Scientist: The target is a bacterial Rieske 2Fe-2S domain-containing protein: MGKSRENKRKPPREGRTITVGRAESVPVGRGATVKMKDGSEIALFNVGGQFHAIENFCPHKGYPIADSRLYGNIVECEHHGWRFDVRNGECYTKAGCSLERFDVAIEDGWIRITI

The starting minibinder is: RRLNSLERVKALTGGERRRNRALFLRHFPGERPSPDTLILLLVPDGYIVFIYKDPRADRIALFVAQ

The two are predicted to dock like this:
């Protein structure tokens, strides 16, 4: 019986833009965990040079997904194979279980996420 | 000159690695660095500090100390 990571699921939505790192730090085809001081997390993916951000919290059991296998735009949770489109958070495994996405922009090599 | 994050980690001296780890733990004292994670820390001064270790790291973590 695992404990919920609910309070680490995502930052509160305030409509503000934060800087999280350098685009060069996340190679094409890779994901990265964004960790903030309040303990919240975002999963960040580089797909073909385009960055996408979604919750780092699989709704099945709360496992992180940022380090999971990435097949094009689809990330697959390694525990139970739940699949999500990283562009929009859509869950292909179960209806109603989609993840929130966050706008990502690259500005002068810096990754900026609107939360 | 363009060094990617992995090349930047490989260029660190032992002293630099120790100082970077100490800085990381000061900002995130509850975190325990993993050998398989490349940690990049964005500090309040706006620069990136590279912590760690195996250049073949399987995981990437961007810590935002703002």
């Amino acid at each position: 019986m695992g404990k919920s990571r609910e309070n680490k699921r995502k930052p509160p939505r305030e409509g503000r833009t934060i800087t999280v790192g350098r685009a060069e730090s996340v190679p094409v085809g890779r994901g990265a965990t964004v960790k903030m001081k309040d303990g919240s997390e975002i999963a960040l993916f580089n797909v073909g040079g385009q960055f996408h951000a979604i919750e780092n919290f699989c709704p099945h059991k709360g496992y992180p997904i940022a380090d999971s296998r990435l097949y094009g735009n689809i990330v697959e949770c390694e525990h139970h194979g739940w699949r999500f489109d990283v562009r929009n958070g859509e869950c292909y495994t179960k209806a109603g279980c989609s993840l929130e996405r966050f706008d990502v922009a690259i500005e002068d090599g810096w990754i900026r996420i609107t939360i | 000159r363009r060094l990617n994050s992995l090349e930047r980690v490989k260029a660190l001296t032992g002293g630099e690695r120790r100082r970077n780890r100490a800085l990381f733990l000061r900002h995130f004292p509850g975190e325990r660095p993993s050998p398989d994670t490349l940690i990049l820390l964005l500090v309040p001064d706006g620069y990136i500090v590279f912590i760690y270790k195996d250049p073949r790291a399987d995981r990437i973590a961007l810590f935002v100390a703002q």

How does it sit?

Colleague: Its third strand pairs with the backbone of target Thr33 and Lys35. Binder Leu42 and Ile48 lie against target Trp110, while binder Ser5 and Leu40 meet target Ser25. All structures and outcomes here are computed, not measured.

Scientist: What happens with threonine in place of both Leu40 and Phe63 in the binder?

Colleague: Computed binding goes down sharply. Thr63 still rests on target Lys35, but position 40 loses target Ser25, as does binder Ser5's hydrogen bond. Smaller, polar side chains may support the sheet's packing poorly.

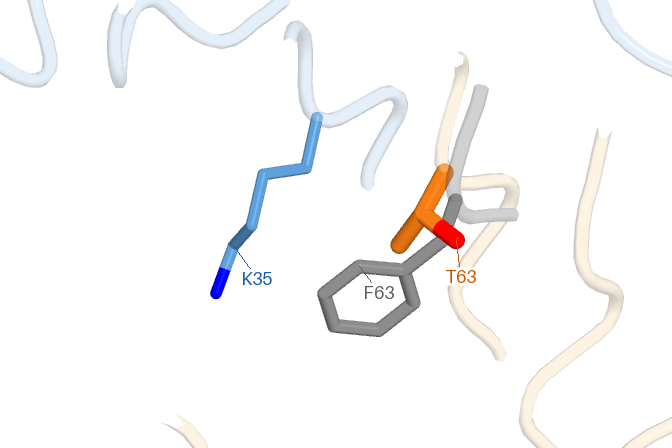
Threonine in place of Phe63 beside target Lys35, with the old side chain gray, the new orange and the target blue. These views use one predicted model apiece and draw its polar contacts as dashes; some don't hold up in repeat predictions, and the text doesn't count them.

Scientist: Glutamate in place of Phe28, and tyrosine in place of Ile48?

Colleague: This mutant is predicted to bind far worse. The original residues cover target Met36, Lys37 and Trp110. Added charge or bulk may disturb that packing, but no reliable pose emerges.

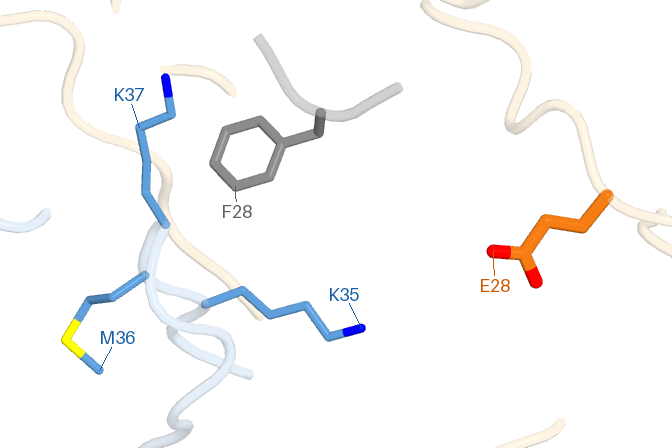
Glutamate in place of Phe28, overlaid on the earlier pose, near target Lys35, Met36 and Lys37.

Scientist: Threonine in place of Ser5, and proline in place of Ala65?

Colleague: The pair is predicted to be harmful. Thr5 keeps the hydrogen bond to target Ser25, and position 65 still grazes target Lys37, so the contacts offer no explanation.

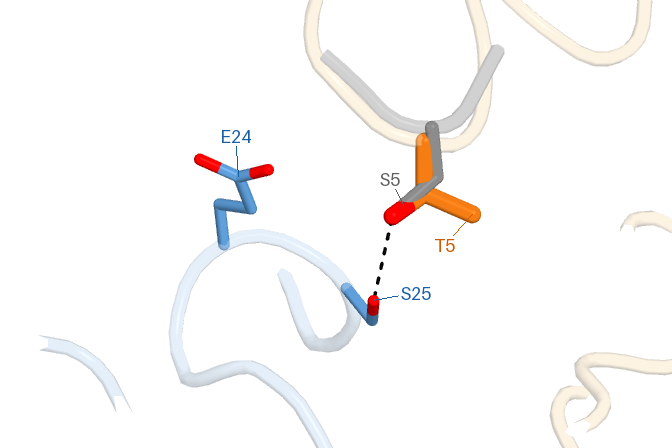
Threonine in place of Ser5, near target Glu24 and Ser25.

Scientist: How about methionine in place of Ala61, and arginine in place of Phe63?

Colleague: The modelled interaction gets weaker. Met61 adds packing and Arg63 hydrogen-bonds to the target backbone, but its positive charge approaches target Lys35. The pose shifts, and binder Leu42 loses its packing. Those costs may outweigh the gains.

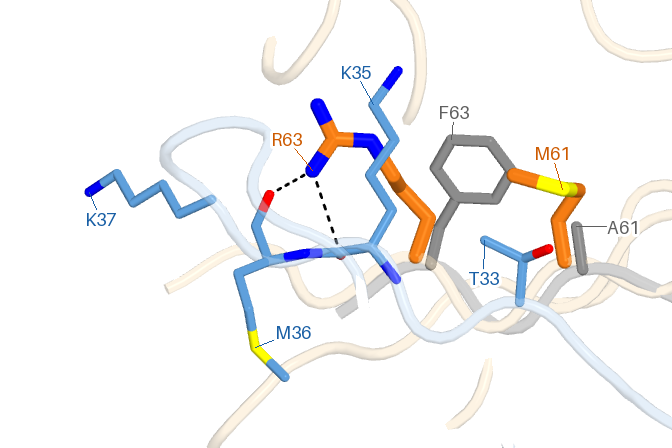
Arginine in place of Phe63 and methionine in place of Ala61, near target Thr33 and Lys35.

Scientist: Lysine in place of His27, glutamine in place of Leu42, glycine in place of Ile48, and tyrosine in place of Arg59?

Colleague: These swaps are expected to reduce affinity greatly, and the binder's placement becomes uncertain. Removing both hydrophobic partners of target Trp110 is one plausible cause.

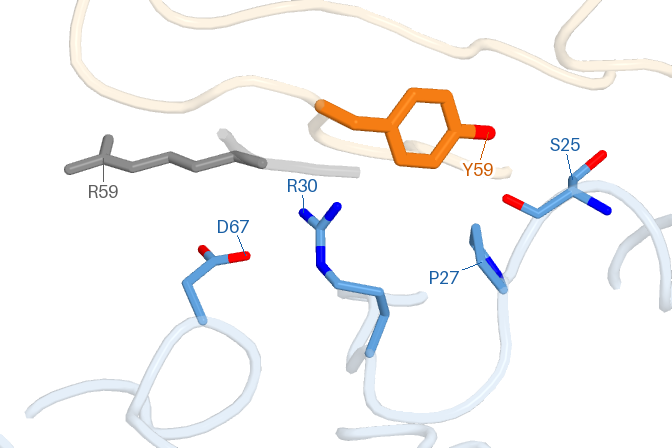
Tyrosine in place of Arg59, overlaid on the earlier pose, near target Arg30 and Asp67.

Scientist: Serine in place of Leu3, glycine in place of Ala57, glutamine in place of Arg59, and phenylalanine in place of Val64?

Colleague: Computed binding falls steeply. Position 64 trades target Val20 for Ile18 and Met36, the pose moves, and binder Leu42 leaves target Thr19 and Val20. The ring may be too large here.

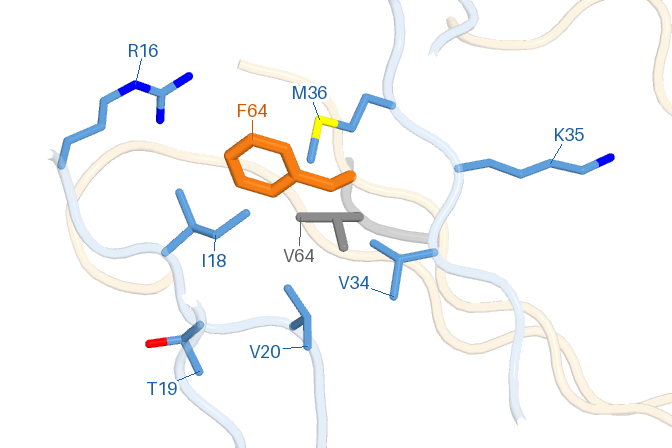
Phenylalanine in place of Val64, near target Ile18, Val20 and Met36.

Scientist: Histidine in place of Phe28, and threonine in place of Ile60?

Colleague: The modelled interaction gets much weaker. Position 28 gives up packing on target Met36 and Lys37, and Thr60 keeps target Ala32 but loses Arg30. Both swaps remove nonpolar surface, which may matter.

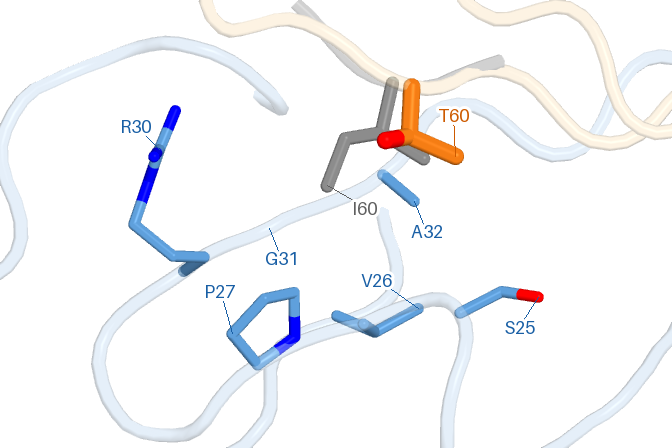
Threonine in place of Ile60, near target Arg30 and Ala32.

Scientist: Threonine in place of Asn4, and valine in place of Ile60?

Colleague: This mutant is predicted to bind better and becomes the incumbent, the design that edits now build on. Thr4 newly brushes target Glu24, while Val60 keeps target Ala32 but loses Arg30 and the backbone bond to Thr33. That hardly explains the gain.

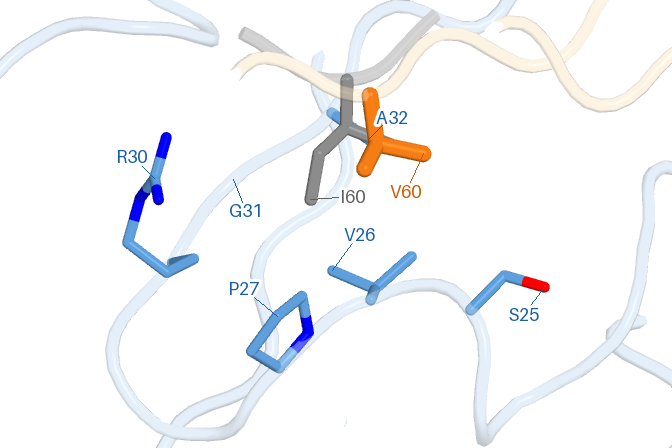
Valine in place of Ile60, near target Arg30 and Ala32.

Scientist: Tryptophan in place of Phe28, methionine in place of Tyr47, isoleucine in place of Val49, and arginine in place of Ala61?

Colleague: Together they are predicted to be harmless but no better, so the incumbent stays. Arg61 gains a salt bridge to target Asp67, while binder Glu31 loses its bridge to target Lys35 and position 47 its hydrogen bond to target Thr17. These may cancel.

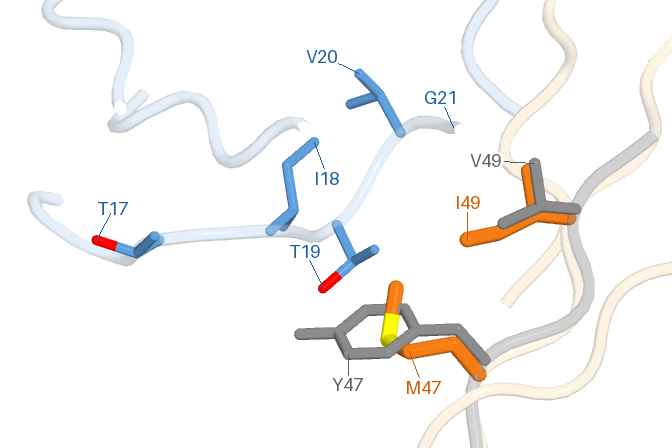
Isoleucine in place of Val49 and methionine in place of Tyr47, near target Thr17 through Gly21.

Scientist: Arginine in place of Glu31, alanine in place of Ile51, glutamate in place of Arg59, and leucine in place of Ala65?

Colleague: The set is predicted to be very harmful, leaving no dependable pose. Binder Glu31 and Arg59 form salt bridges with target Lys35 and Asp67, so reversing their charges probably turns attraction into repulsion.

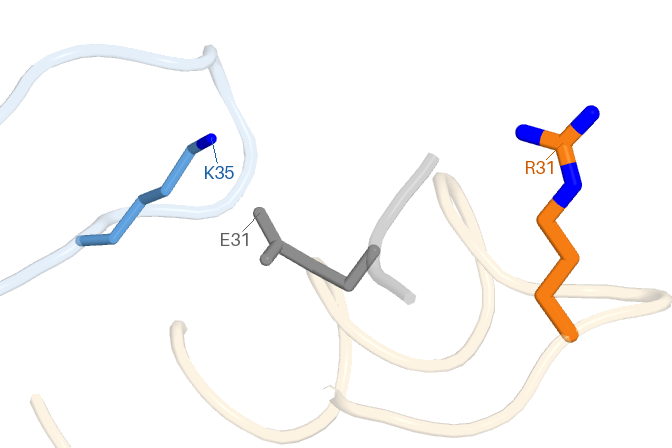
Arginine in place of Glu31, overlaid on the earlier pose, near target Lys35.

Scientist: Histidine in place of Tyr47, and isoleucine in place of Val60?

Colleague: Computed binding is about unchanged, and neither swap is kept. Ile60 regains the backbone bond to target Thr33 and packs more widely, perhaps offset by position 47 losing target Ile18.

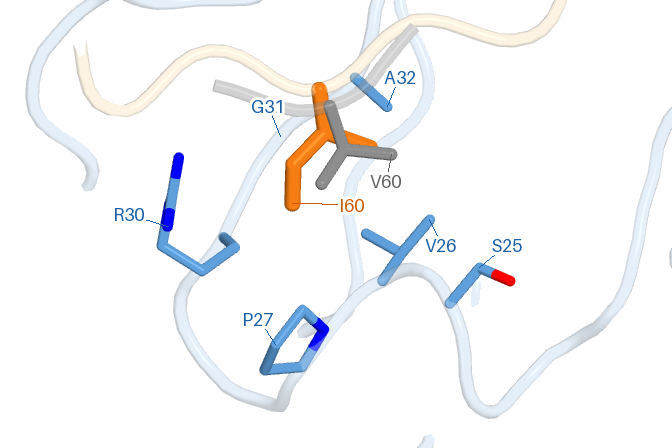
Isoleucine in place of Val60, near target Val26, Arg30 and Ala32.

Scientist: Asparagine in place of Thr4, glutamate in place of Arg8, phenylalanine in place of Leu42, and methionine in place of Val60?

Colleague: This mutant is predicted to bind worse. Phe42 adds target Arg22, and Met60 adds target Ser25 and Val26, but binder Ser5 loses its hydrogen bond to that serine. Extra bulk may not compensate.

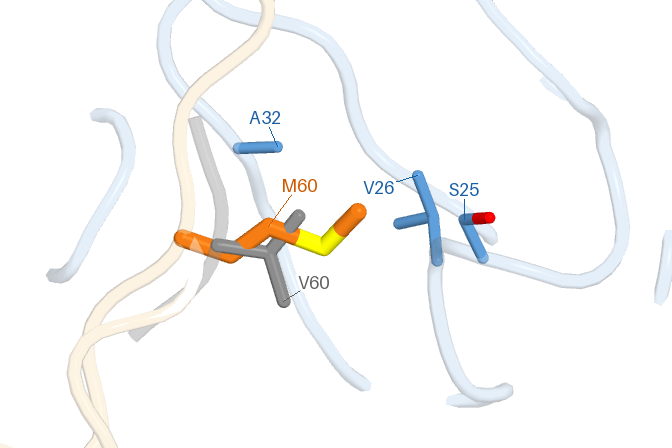
Methionine in place of Val60, near target Ser25, Val26 and Ala32.

Scientist: Alanine in place of both Arg18 and Pro44, leucine in place of Ile51, and threonine in place of Ala61?

Colleague: The modelled interaction gets stronger, and all four carry forward. Thr61 reaches target Lys35 as well as Thr33, although positions 44 and 51 pack less and 18 stays off the interface. Threonine's preference for strands may help, but no swap is isolated.

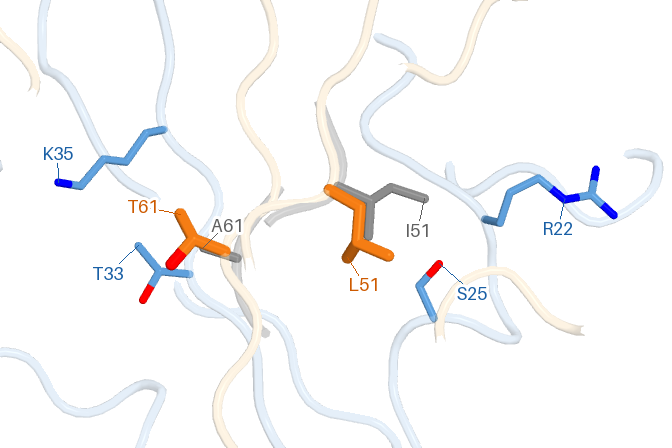
Threonine in place of Ala61 and leucine in place of Ile51, near target Arg22, Ser25, Thr33 and Lys35.

Scientist: Tyrosine in place of His27, leucine in place of Val49, glutamine in place of Leu51, and isoleucine in place of Arg59?

Colleague: They are expected to reduce affinity. In a shifted pose, Gln51 hydrogen-bonds to target Ser25's backbone, but position 49 leaves target Val20 and position 59 loses its salt bridge to target Asp67. Either loss could contribute.

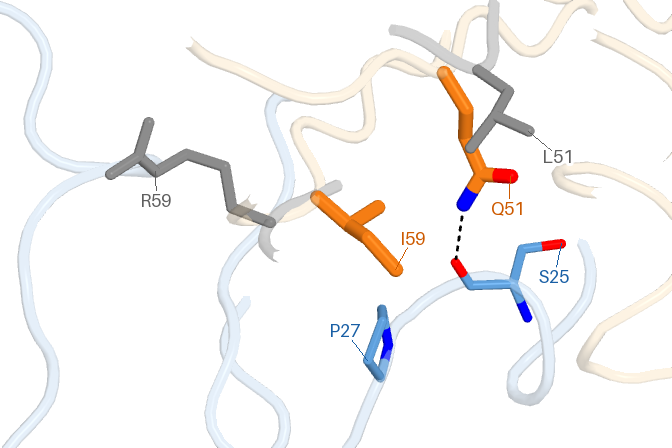
Isoleucine in place of Arg59 and glutamine in place of Leu51, near target Ser25 and Pro27, with the old binder overlaid on the new pose.

Scientist: Phenylalanine in place of Ser5, glycine in place of Phe28, valine in place of Leu51, and tryptophan in place of Phe63?

Colleague: Computed binding goes far down, with no trustworthy placement. Phenylalanine cannot reproduce Ser5's side-chain hydrogen bonds to target Glu24 and Ser25, and glycine offers target Lys37 no ring, which may both contribute.

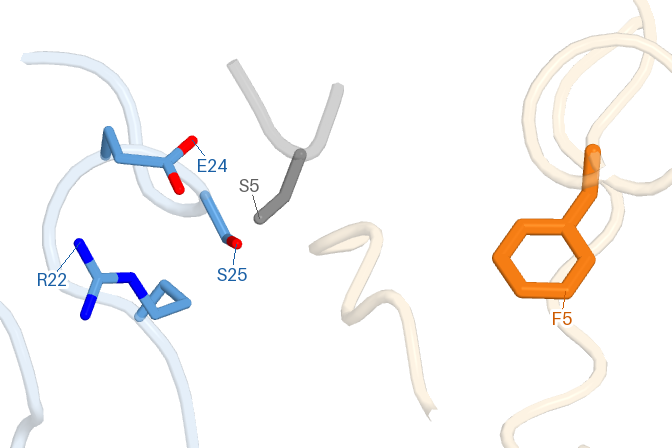
Phenylalanine in place of Ser5, overlaid on the earlier pose, near target Arg22, Glu24 and Ser25.

Scientist: Isoleucine in place of Val60, and proline in place of Ala65?

Colleague: The pair is predicted to be helpful and joins the incumbent. Where valine only skims the surface, Ile60 nestles against target Pro27 and Ala32 and restores the backbone bond to Thr33. Pro65 still grazes target Lys37. Each swap appears earlier in a mutant that brings no gain, so context seems important.

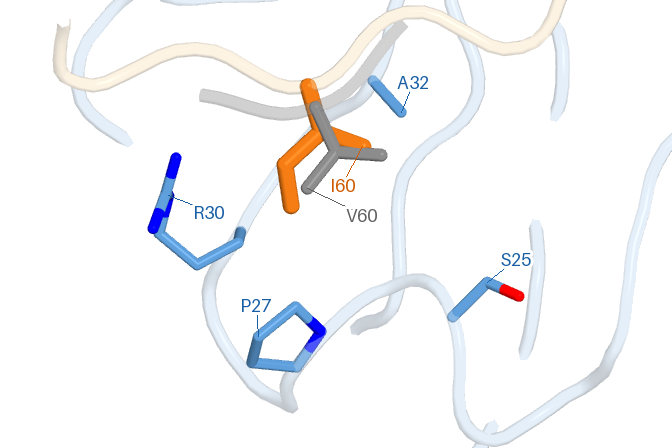
Isoleucine in place of Val60, near target Pro27 and Ala32.

Scientist: Which design is best overall?

Colleague: This last incumbent, predicted to bind far better than the start: RRLTSLERVKALTGGERARNRALFLRHFPGERPSPDTLILLLVADGYIVFLYKDPRADRITLFVPQ

It carries Thr4, Ala18, Ala44, Leu51, Thr61 and Pro65, with the original Ile60 restored, and its interface is confidently modelled.

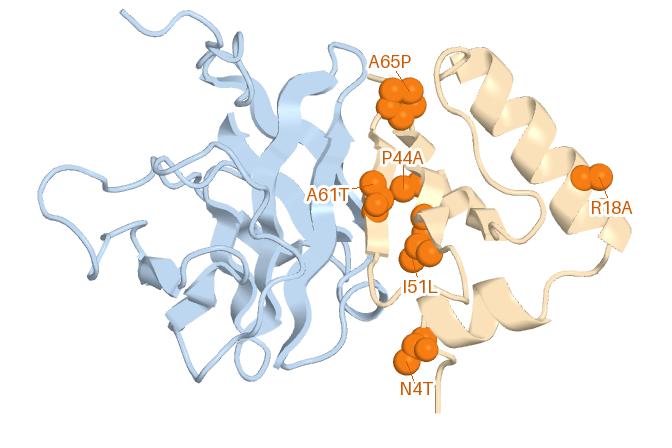
The final complex, with the target pale blue, the binder pale orange and side chains differing from the start as orange spheres.

Scientist: So what does this target want?

Colleague: The predictions favor a binder strand, through Ile60, Leu62 and Val64, paired with the backbone of target Thr33 and Lys35. Around it they favor modest hydrophobic side chains: isoleucine or valine at 60 by target Ala32, valines at 49 and 64 on target Val20, and Leu42 on target Trp110. Binder Phe28 and Phe63 supply rings against target Lys37 and Lys35.

They also favor a small hydrogen-bonding residue at binder position 5 for target Ser25, acids at 31 and 58 for target Lys35 and Arg30, and arginine at 59 for target Asp67. They disfavor charge reversals at 31 and 59, arginine at 63, rings at 5 or 64, and stripping the hydrophobic contacts. Because every mutant combines swaps, each preference remains an inference.